# Designing a nanobody against Immunity protein 53

Target, Immunity protein 53: MIVRGWSNGSPRLSGAGYGLRLSAADRDQHFRREWTFVEIDLGPYGMTNVALSASFWRTCIELRCADVGHWLVAQQLAPWPKGAPPHLNLEHLGDARFRLTNQK

Starting nanobody, numbered sequentially along the chain: QLQLVESGGGLVQPGGSLRLSCEASGFTFRRIVDYWYRQAPGKQRELVAFIFGDGYTQYADSVKGRFTISRDNAKNTVYLQMNSLRPEDTAIYYCVTLVYRGGRWGEYWGKGTPVTVSS

All structures and changes in binding described here come from computer prediction, not from laboratory measurement.

1. What does F52→A + Y56→H do to the starting nanobody? It is expected to reduce affinity, so the start remains the running best. In the binder's CDR2, F52 lies against target V73 and Q76, and Y56 also meets Q76. Alanine removes one ring and histidine shrinks the other, which may leave this patch poorly covered, though the candidate cannot be placed reliably.

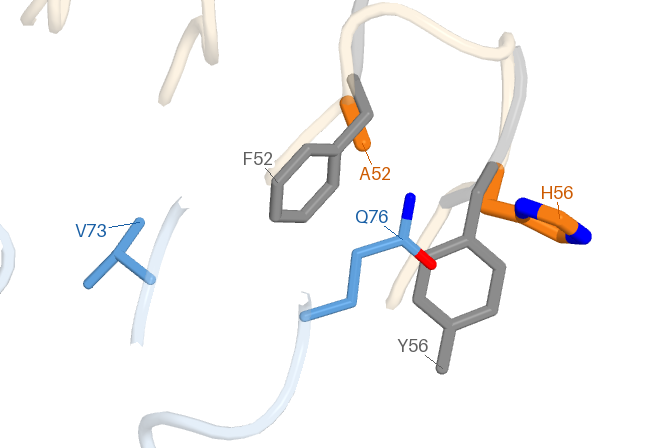
F52→A + Y56→H is overlaid on the earlier pose near target V73 and Q76, with old side chains gray, new ones orange and target residues blue. In every panel, a dashed line is a polar contact in that particular model; the text counts only contacts that most of the models share.

2. How does L98→H + W105→L fare in CDR3? Predicted affinity falls. Binder L98 rests on H70 and V73 of a target helix, while W105 spans target Y45, D67, H70 and A74. The new contacts are uncertain, but added polarity at 98 or the missing ring at 105 could loosen the fit against that helix.

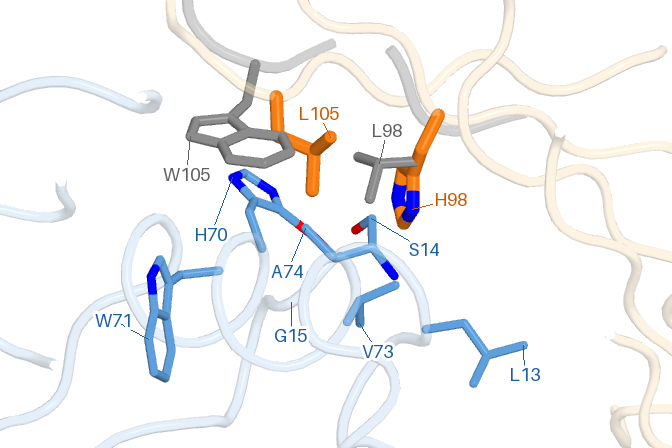
L98→H + W105→L is overlaid on the earlier pose near target H70, W71, V73 and A74.

3. What follows from I32→V + Y100→W? This pair is expected to reduce affinity. I32 in CDR1 touches target A74, and Y100 in CDR3 leans on target Y45 while hydrogen bonding to its backbone. Valine may be too short or tryptophan too bulky, but no dependable complex emerges to settle the matter.

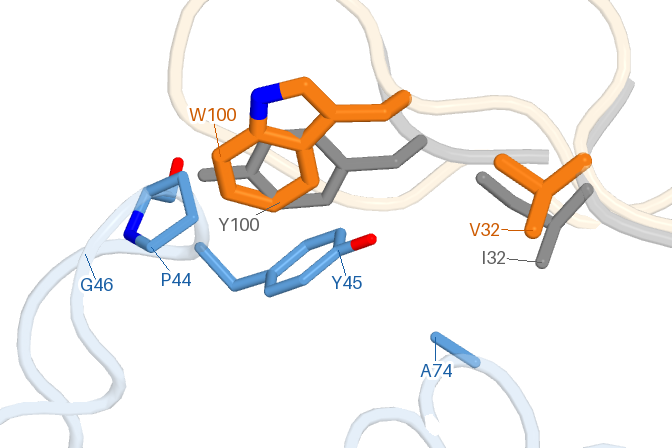
I32→V + Y100→W is shown with target P44, Y45, G46 and A74.

4. What is the effect of V96→I + Y100→F? It is expected to enhance affinity, and the candidate becomes the running best. In CDR3, V96 has no consistent partner, whereas the longer I96 reaches L13 in a target loop. Binder F100 stays against target Y45 but gives up the backbone hydrogen bond. That bond appears dispensable, although either change could supply the gain.

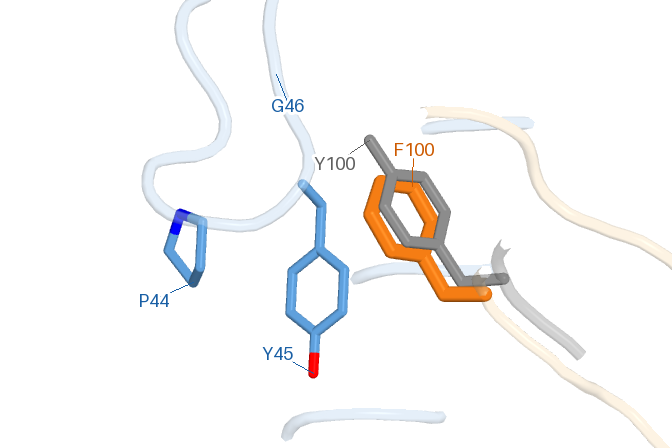
Y100→F is shown with target P44, Y45 and G46.

5. How does F52→Y + E107→I compare with the running best? A large enhancement of affinity is expected, and both changes are kept. Binder Y52 retains the contacts with target V73 and Q76 and adds a hydrogen bond to the V73 backbone. In CDR3, I107 loses the glutamate's bond to the target S14 backbone but still touches L13 and S14. In the framework, W109 now meets target L13, while F50 leaves target P79. The added hydroxyl and a more hydrophobic setting for L13 may both contribute.

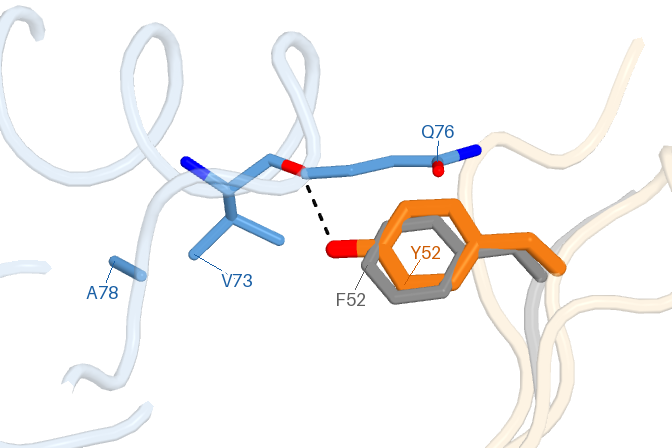
F52→Y is shown with target V73, Q76 and A78.

6. What happens with Y35→M + L98→N? Expected affinity drops sharply, and the binder's placement becomes uncertain. In the running best, Y35 of CDR1 sits against target L13, and L98 against target H70 and V73. Flexible methionine may be a poor substitute for a flat ring, and polar asparagine a poor neighbor for valine.

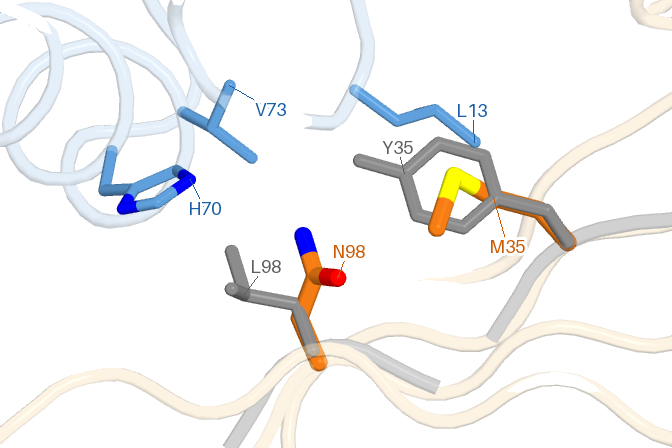
Y35→M + L98→N is overlaid on the earlier pose near target L13, H70 and V73.

7. Where does W105→L + I107→F lead? It is expected to reduce affinity greatly. Binder W105 covers target Y45, D67, H70, W71 and A74, and I107 adjoins target L13 and S14. Leucine probably cannot span so broad a surface, and phenylalanine may crowd the loop, though the new geometry is too doubtful to confirm either idea.

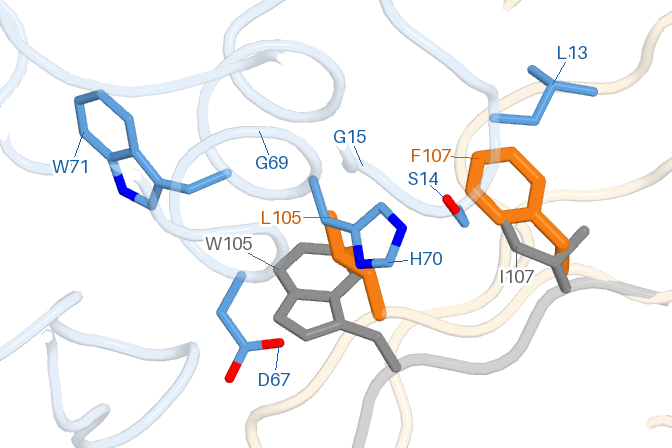
W105→L + I107→F is overlaid on the earlier pose near target L13, S14, D67, H70 and W71.

8. What does Q58→G + W105→F bring? The pair is expected to enhance affinity and gives the new running best. Position 58 in CDR2 makes no lasting target contact before or after. Binder F105 keeps target Y45, D67 and H70 but lets go of W71 and A74, and binder I107 leaves target S14. A smaller ring seems sufficient at 105, but these contacts do not explain the gain.

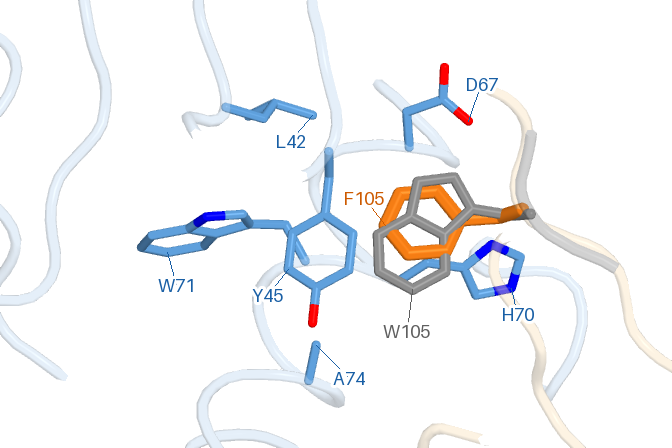
W105→F is shown with target L42, Y45, D67, H70, W71 and A74.

9. How does the design respond to Y56→N + F100→H? A reduction in affinity is expected. Binder N56 replaces the ring's contact with target Q76 by a hydrogen bond. H100 still touches target Y45 and bonds to its backbone, and binder F105 gains target W71. Polar groups must shed water to form such bonds, so the new ones may not repay the loss of hydrophobic surface.

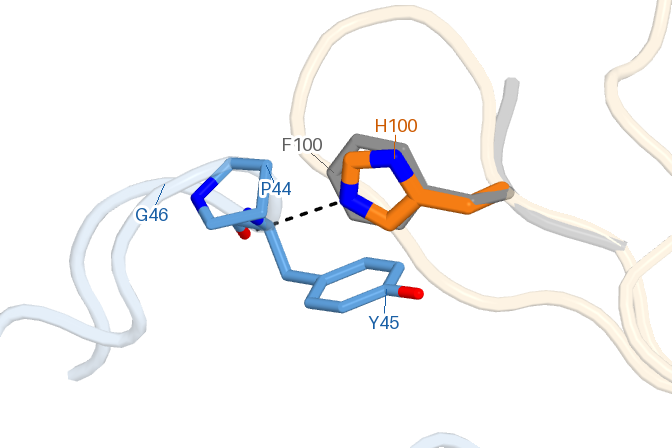
F100→H is shown with target P44, Y45 and G46.

10. What comes of Y52→F + D54→K in CDR2? Predicted affinity is much reduced, with no trustworthy placement. Phenylalanine lacks the hydroxyl that bonds to the target V73 backbone. Lysine puts a long, positive side chain where the short, negative D54 hydrogen bonds to target Q76. Disturbing either bond could account for the result.

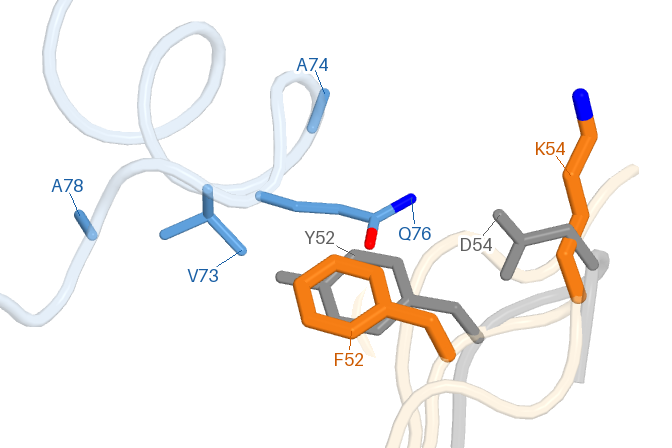
Y52→F + D54→K is shown with target V73, A74, Q76 and A78.

11. What about F100→T + F105→S? These changes are expected to reduce affinity steeply. Both binder rings lie against target Y45, and F105 extends to target D67 and H70. The new contacts are unresolved, but small polar side chains would probably leave much of this surface bare.

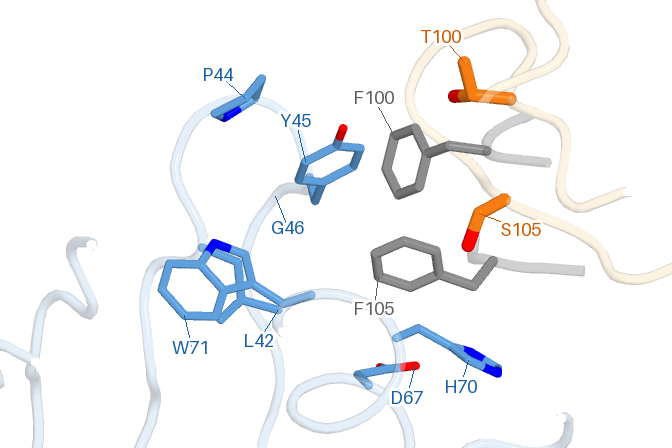
F100→T + F105→S is overlaid on the earlier pose near target Y45, D67 and H70.

12. How does Y52→M + D54→S turn out? A large loss of affinity is predicted, and the complex is poorly defined. Methionine has neither the ring that meets target V73 and Q76 nor the hydroxyl that bonds to the V73 backbone. Serine can hydrogen bond, but may be too short to reach Q76 as binder D54 does.

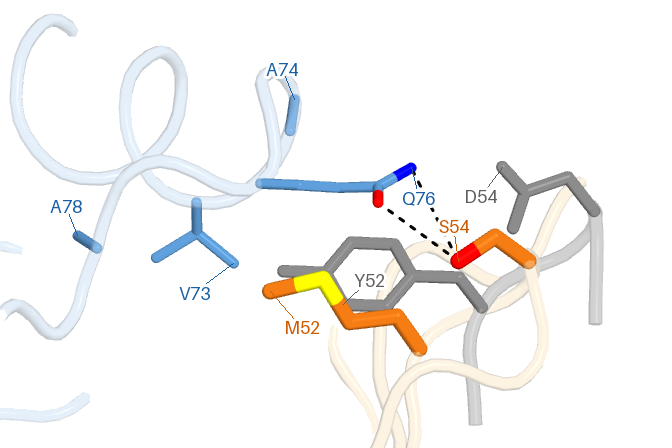
Y52→M + D54→S is shown with target V73, A74, Q76 and A78.

13. Which way does Y56→N + I107→E move the design? It is expected to reduce affinity strongly. Binder N56 again trades ring contact for a hydrogen bond to target Q76. E107 leaves target L13 to touch S14 and bond to its backbone. Elsewhere, binder F50 regains target P79, Y52 bonds to the target A78 backbone, and F105 loses target D67. The drop exceeds that of candidate 9, which shares Y56→N, suggesting that hydrophobic contact with L13 is worth more than the bond to S14.

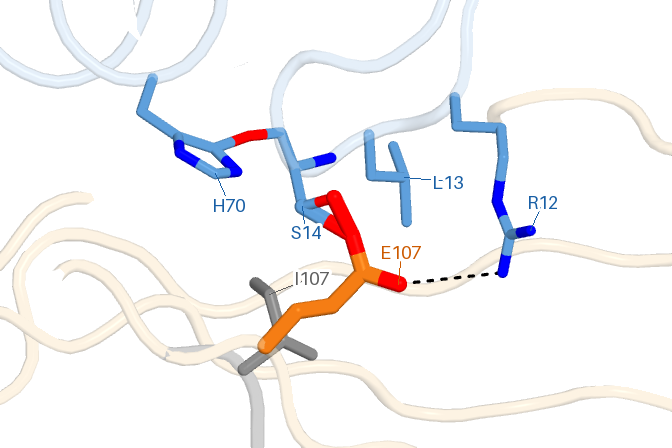
I107→E is shown with target R12, L13, S14 and H70.

14. What results from L98→D + F105→H? Affinity is expected to be far lower. Binder L98 and F105 share target H70, with L98 also meeting V73 and F105 meeting Y45 and D67. No reliable arrangement emerges, but burying aspartate's charge is likely to be costly, and histidine offers less hydrophobic surface than phenylalanine.

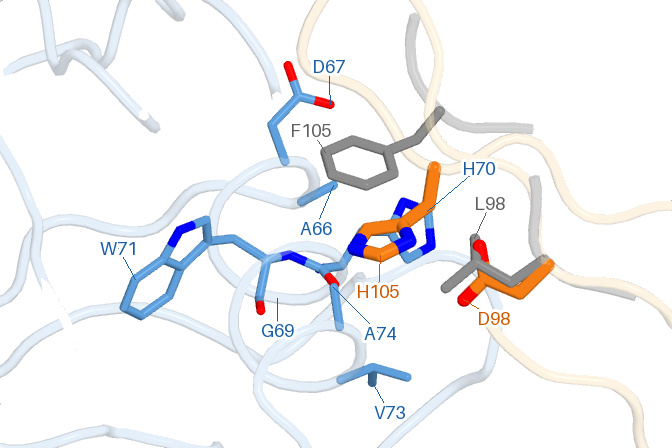
L98→D + F105→H is overlaid on the earlier pose near target D67, H70, W71 and V73.

15. What does V33→Y + F105→Y do? It greatly reduces predicted affinity and leaves the binding geometry in doubt. V33 in CDR1 only grazes target V73, and may lack room for a large ring. At binder position 105, the added hydroxyl may fit badly among target Y45, D67 and H70. The two effects cannot be separated.

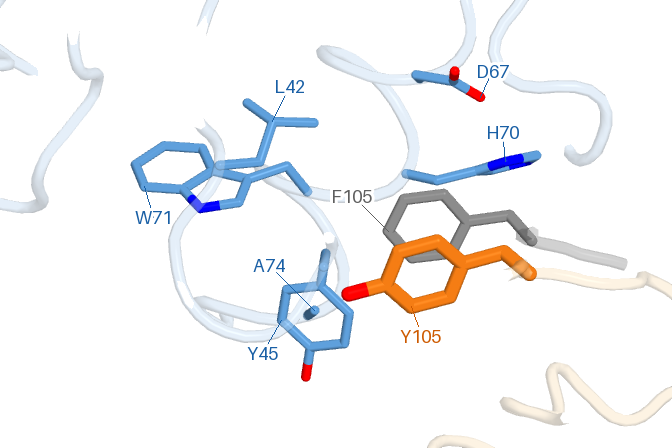
F105→Y is overlaid on the earlier pose near target Y45, D67, H70 and W71.

16. How does D54→N + F100→E perform? A steep reduction in affinity is expected, and the new contacts cannot be assigned. Asparagine could in principle keep the hydrogen bond from binder position 54 to target Q76, though without the charge. Glutamate replaces the ring beside target Y45 with a charged group, plausibly the more disruptive change.

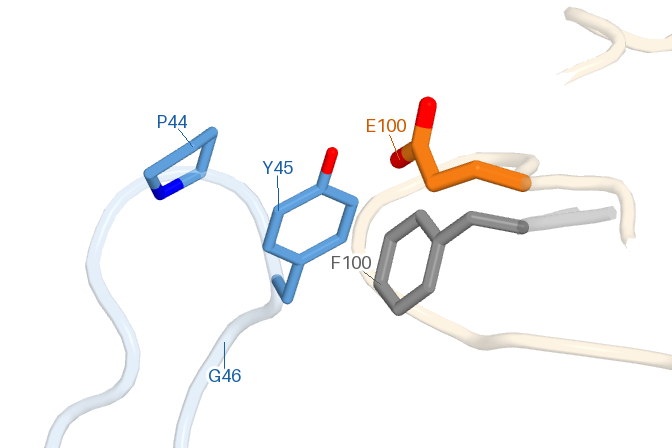
F100→E is overlaid on the earlier pose near target P44, Y45 and G46.

17. What is the outcome of Y35→P + I107→G? The pair is expected to reduce affinity severely. Both original side chains touch target L13. Glycine has no side chain to offer it, and proline may distort the binder's backbone as well as removing the aromatic contact. The resulting complex is too uncertain to show which matters more.

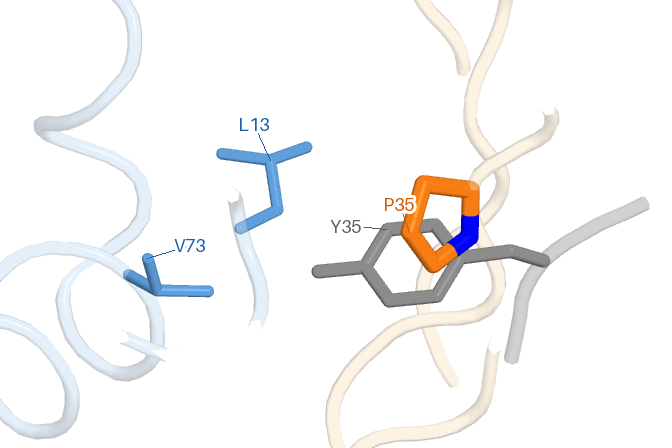
Y35→P is shown with target L13 and V73.

18. How does R30→L + L98→I compare? Predicted affinity falls a long way. Position 30 in CDR1 has no regular target partner in either form. Binder I98 keeps target H70 but loses V73. Isoleucine branches closer to the backbone than leucine, so shape may matter here as well as hydrophobicity, although an indirect effect of R30→L remains possible.

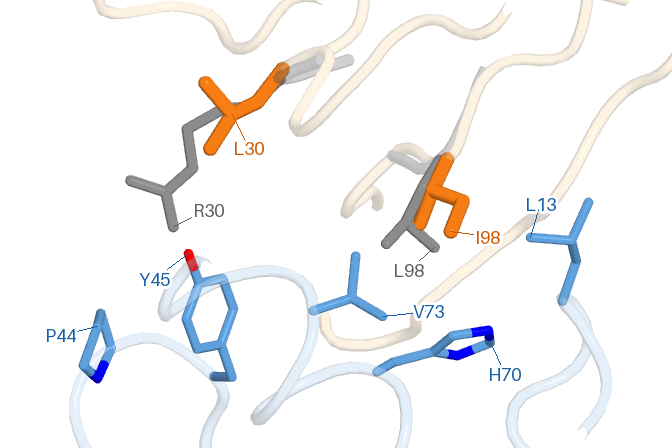
R30→L + L98→I is shown with target L13, P44, Y45, H70 and V73.

19. What follows from D54→Y + F100→Y? It is expected to reduce affinity by a wide margin, and no clear binding arrangement results. A bulky ring replaces the aspartate that bonds to target Q76, and the ring beside target Y45 regains its hydroxyl. Since the starting design accommodates Y100, position 54 is the likelier cause, though this is not isolated.

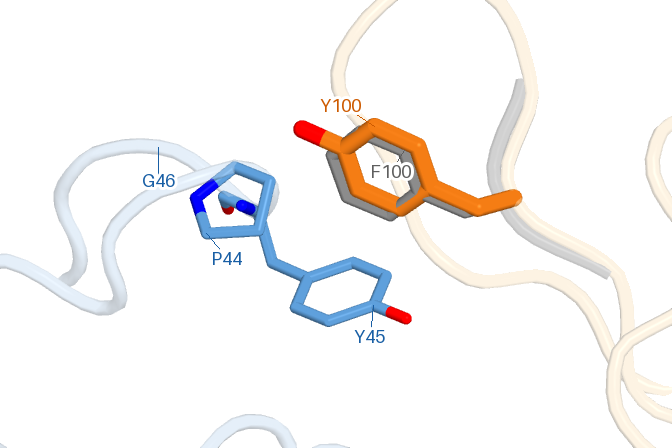
F100→Y is shown with target P44, Y45 and G46.

The best design overall is candidate 8, which carries F52→Y + Q58→G + V96→I + Y100→F + W105→F + E107→I. Its interface is predicted with confidence, and together these changes are expected to enhance affinity greatly over the start.

Final nanobody: QLQLVESGGGLVQPGGSLRLSCEASGFTFRRIVDYWYRQAPGKQRELVAFIYGDGYTGYADSVKGRFTISRDNAKNTVYLQMNSLRPEDTAIYYCITLVFRGGRFGIYWGKGTPVTVSS

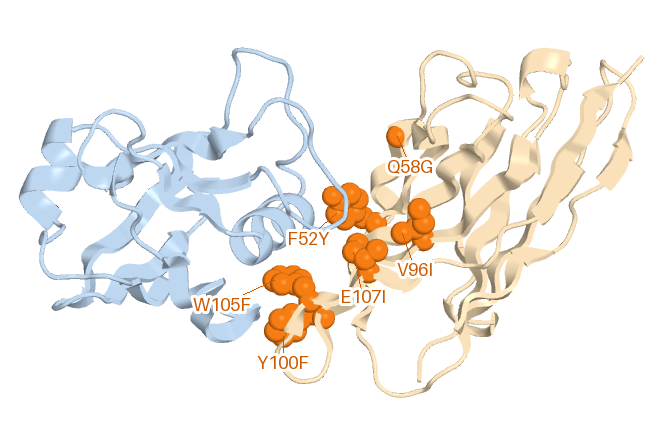
The final complex shows the target in pale blue and the binder in pale orange, with side chains that differ from the start as orange spheres.

The predictions favor a binder that surrounds target L13 with aromatic and aliphatic side chains, here Y35, Y37, I96, I107 and W109. Along the target helix, they favor leucine at binder position 98 against H70 and V73, with I32 meeting A74. Phenylalanines at binder positions 100 and 105 cover target Y45, and the latter also reaches D67 and H70. In CDR2, the preferred set is tyrosine at 52 to bond to the target V73 backbone, aspartate at 54 to bond to target Q76, and tyrosine at 56 to rest against that glutamine.

The predictions disfavor candidates with small, polar or charged replacements at binder positions 98, 100, 105 and 107, and those that lose the aromatic ring at 35, 52 or 56 or the aspartate at 54. Even close relatives, such as isoleucine at 98 or tyrosine at 105, call for caution. Because the changes come in pairs, each single preference is an inference, but the overall pattern favors keeping well-fitted hydrophobic contacts over trading them for extra hydrogen bonds.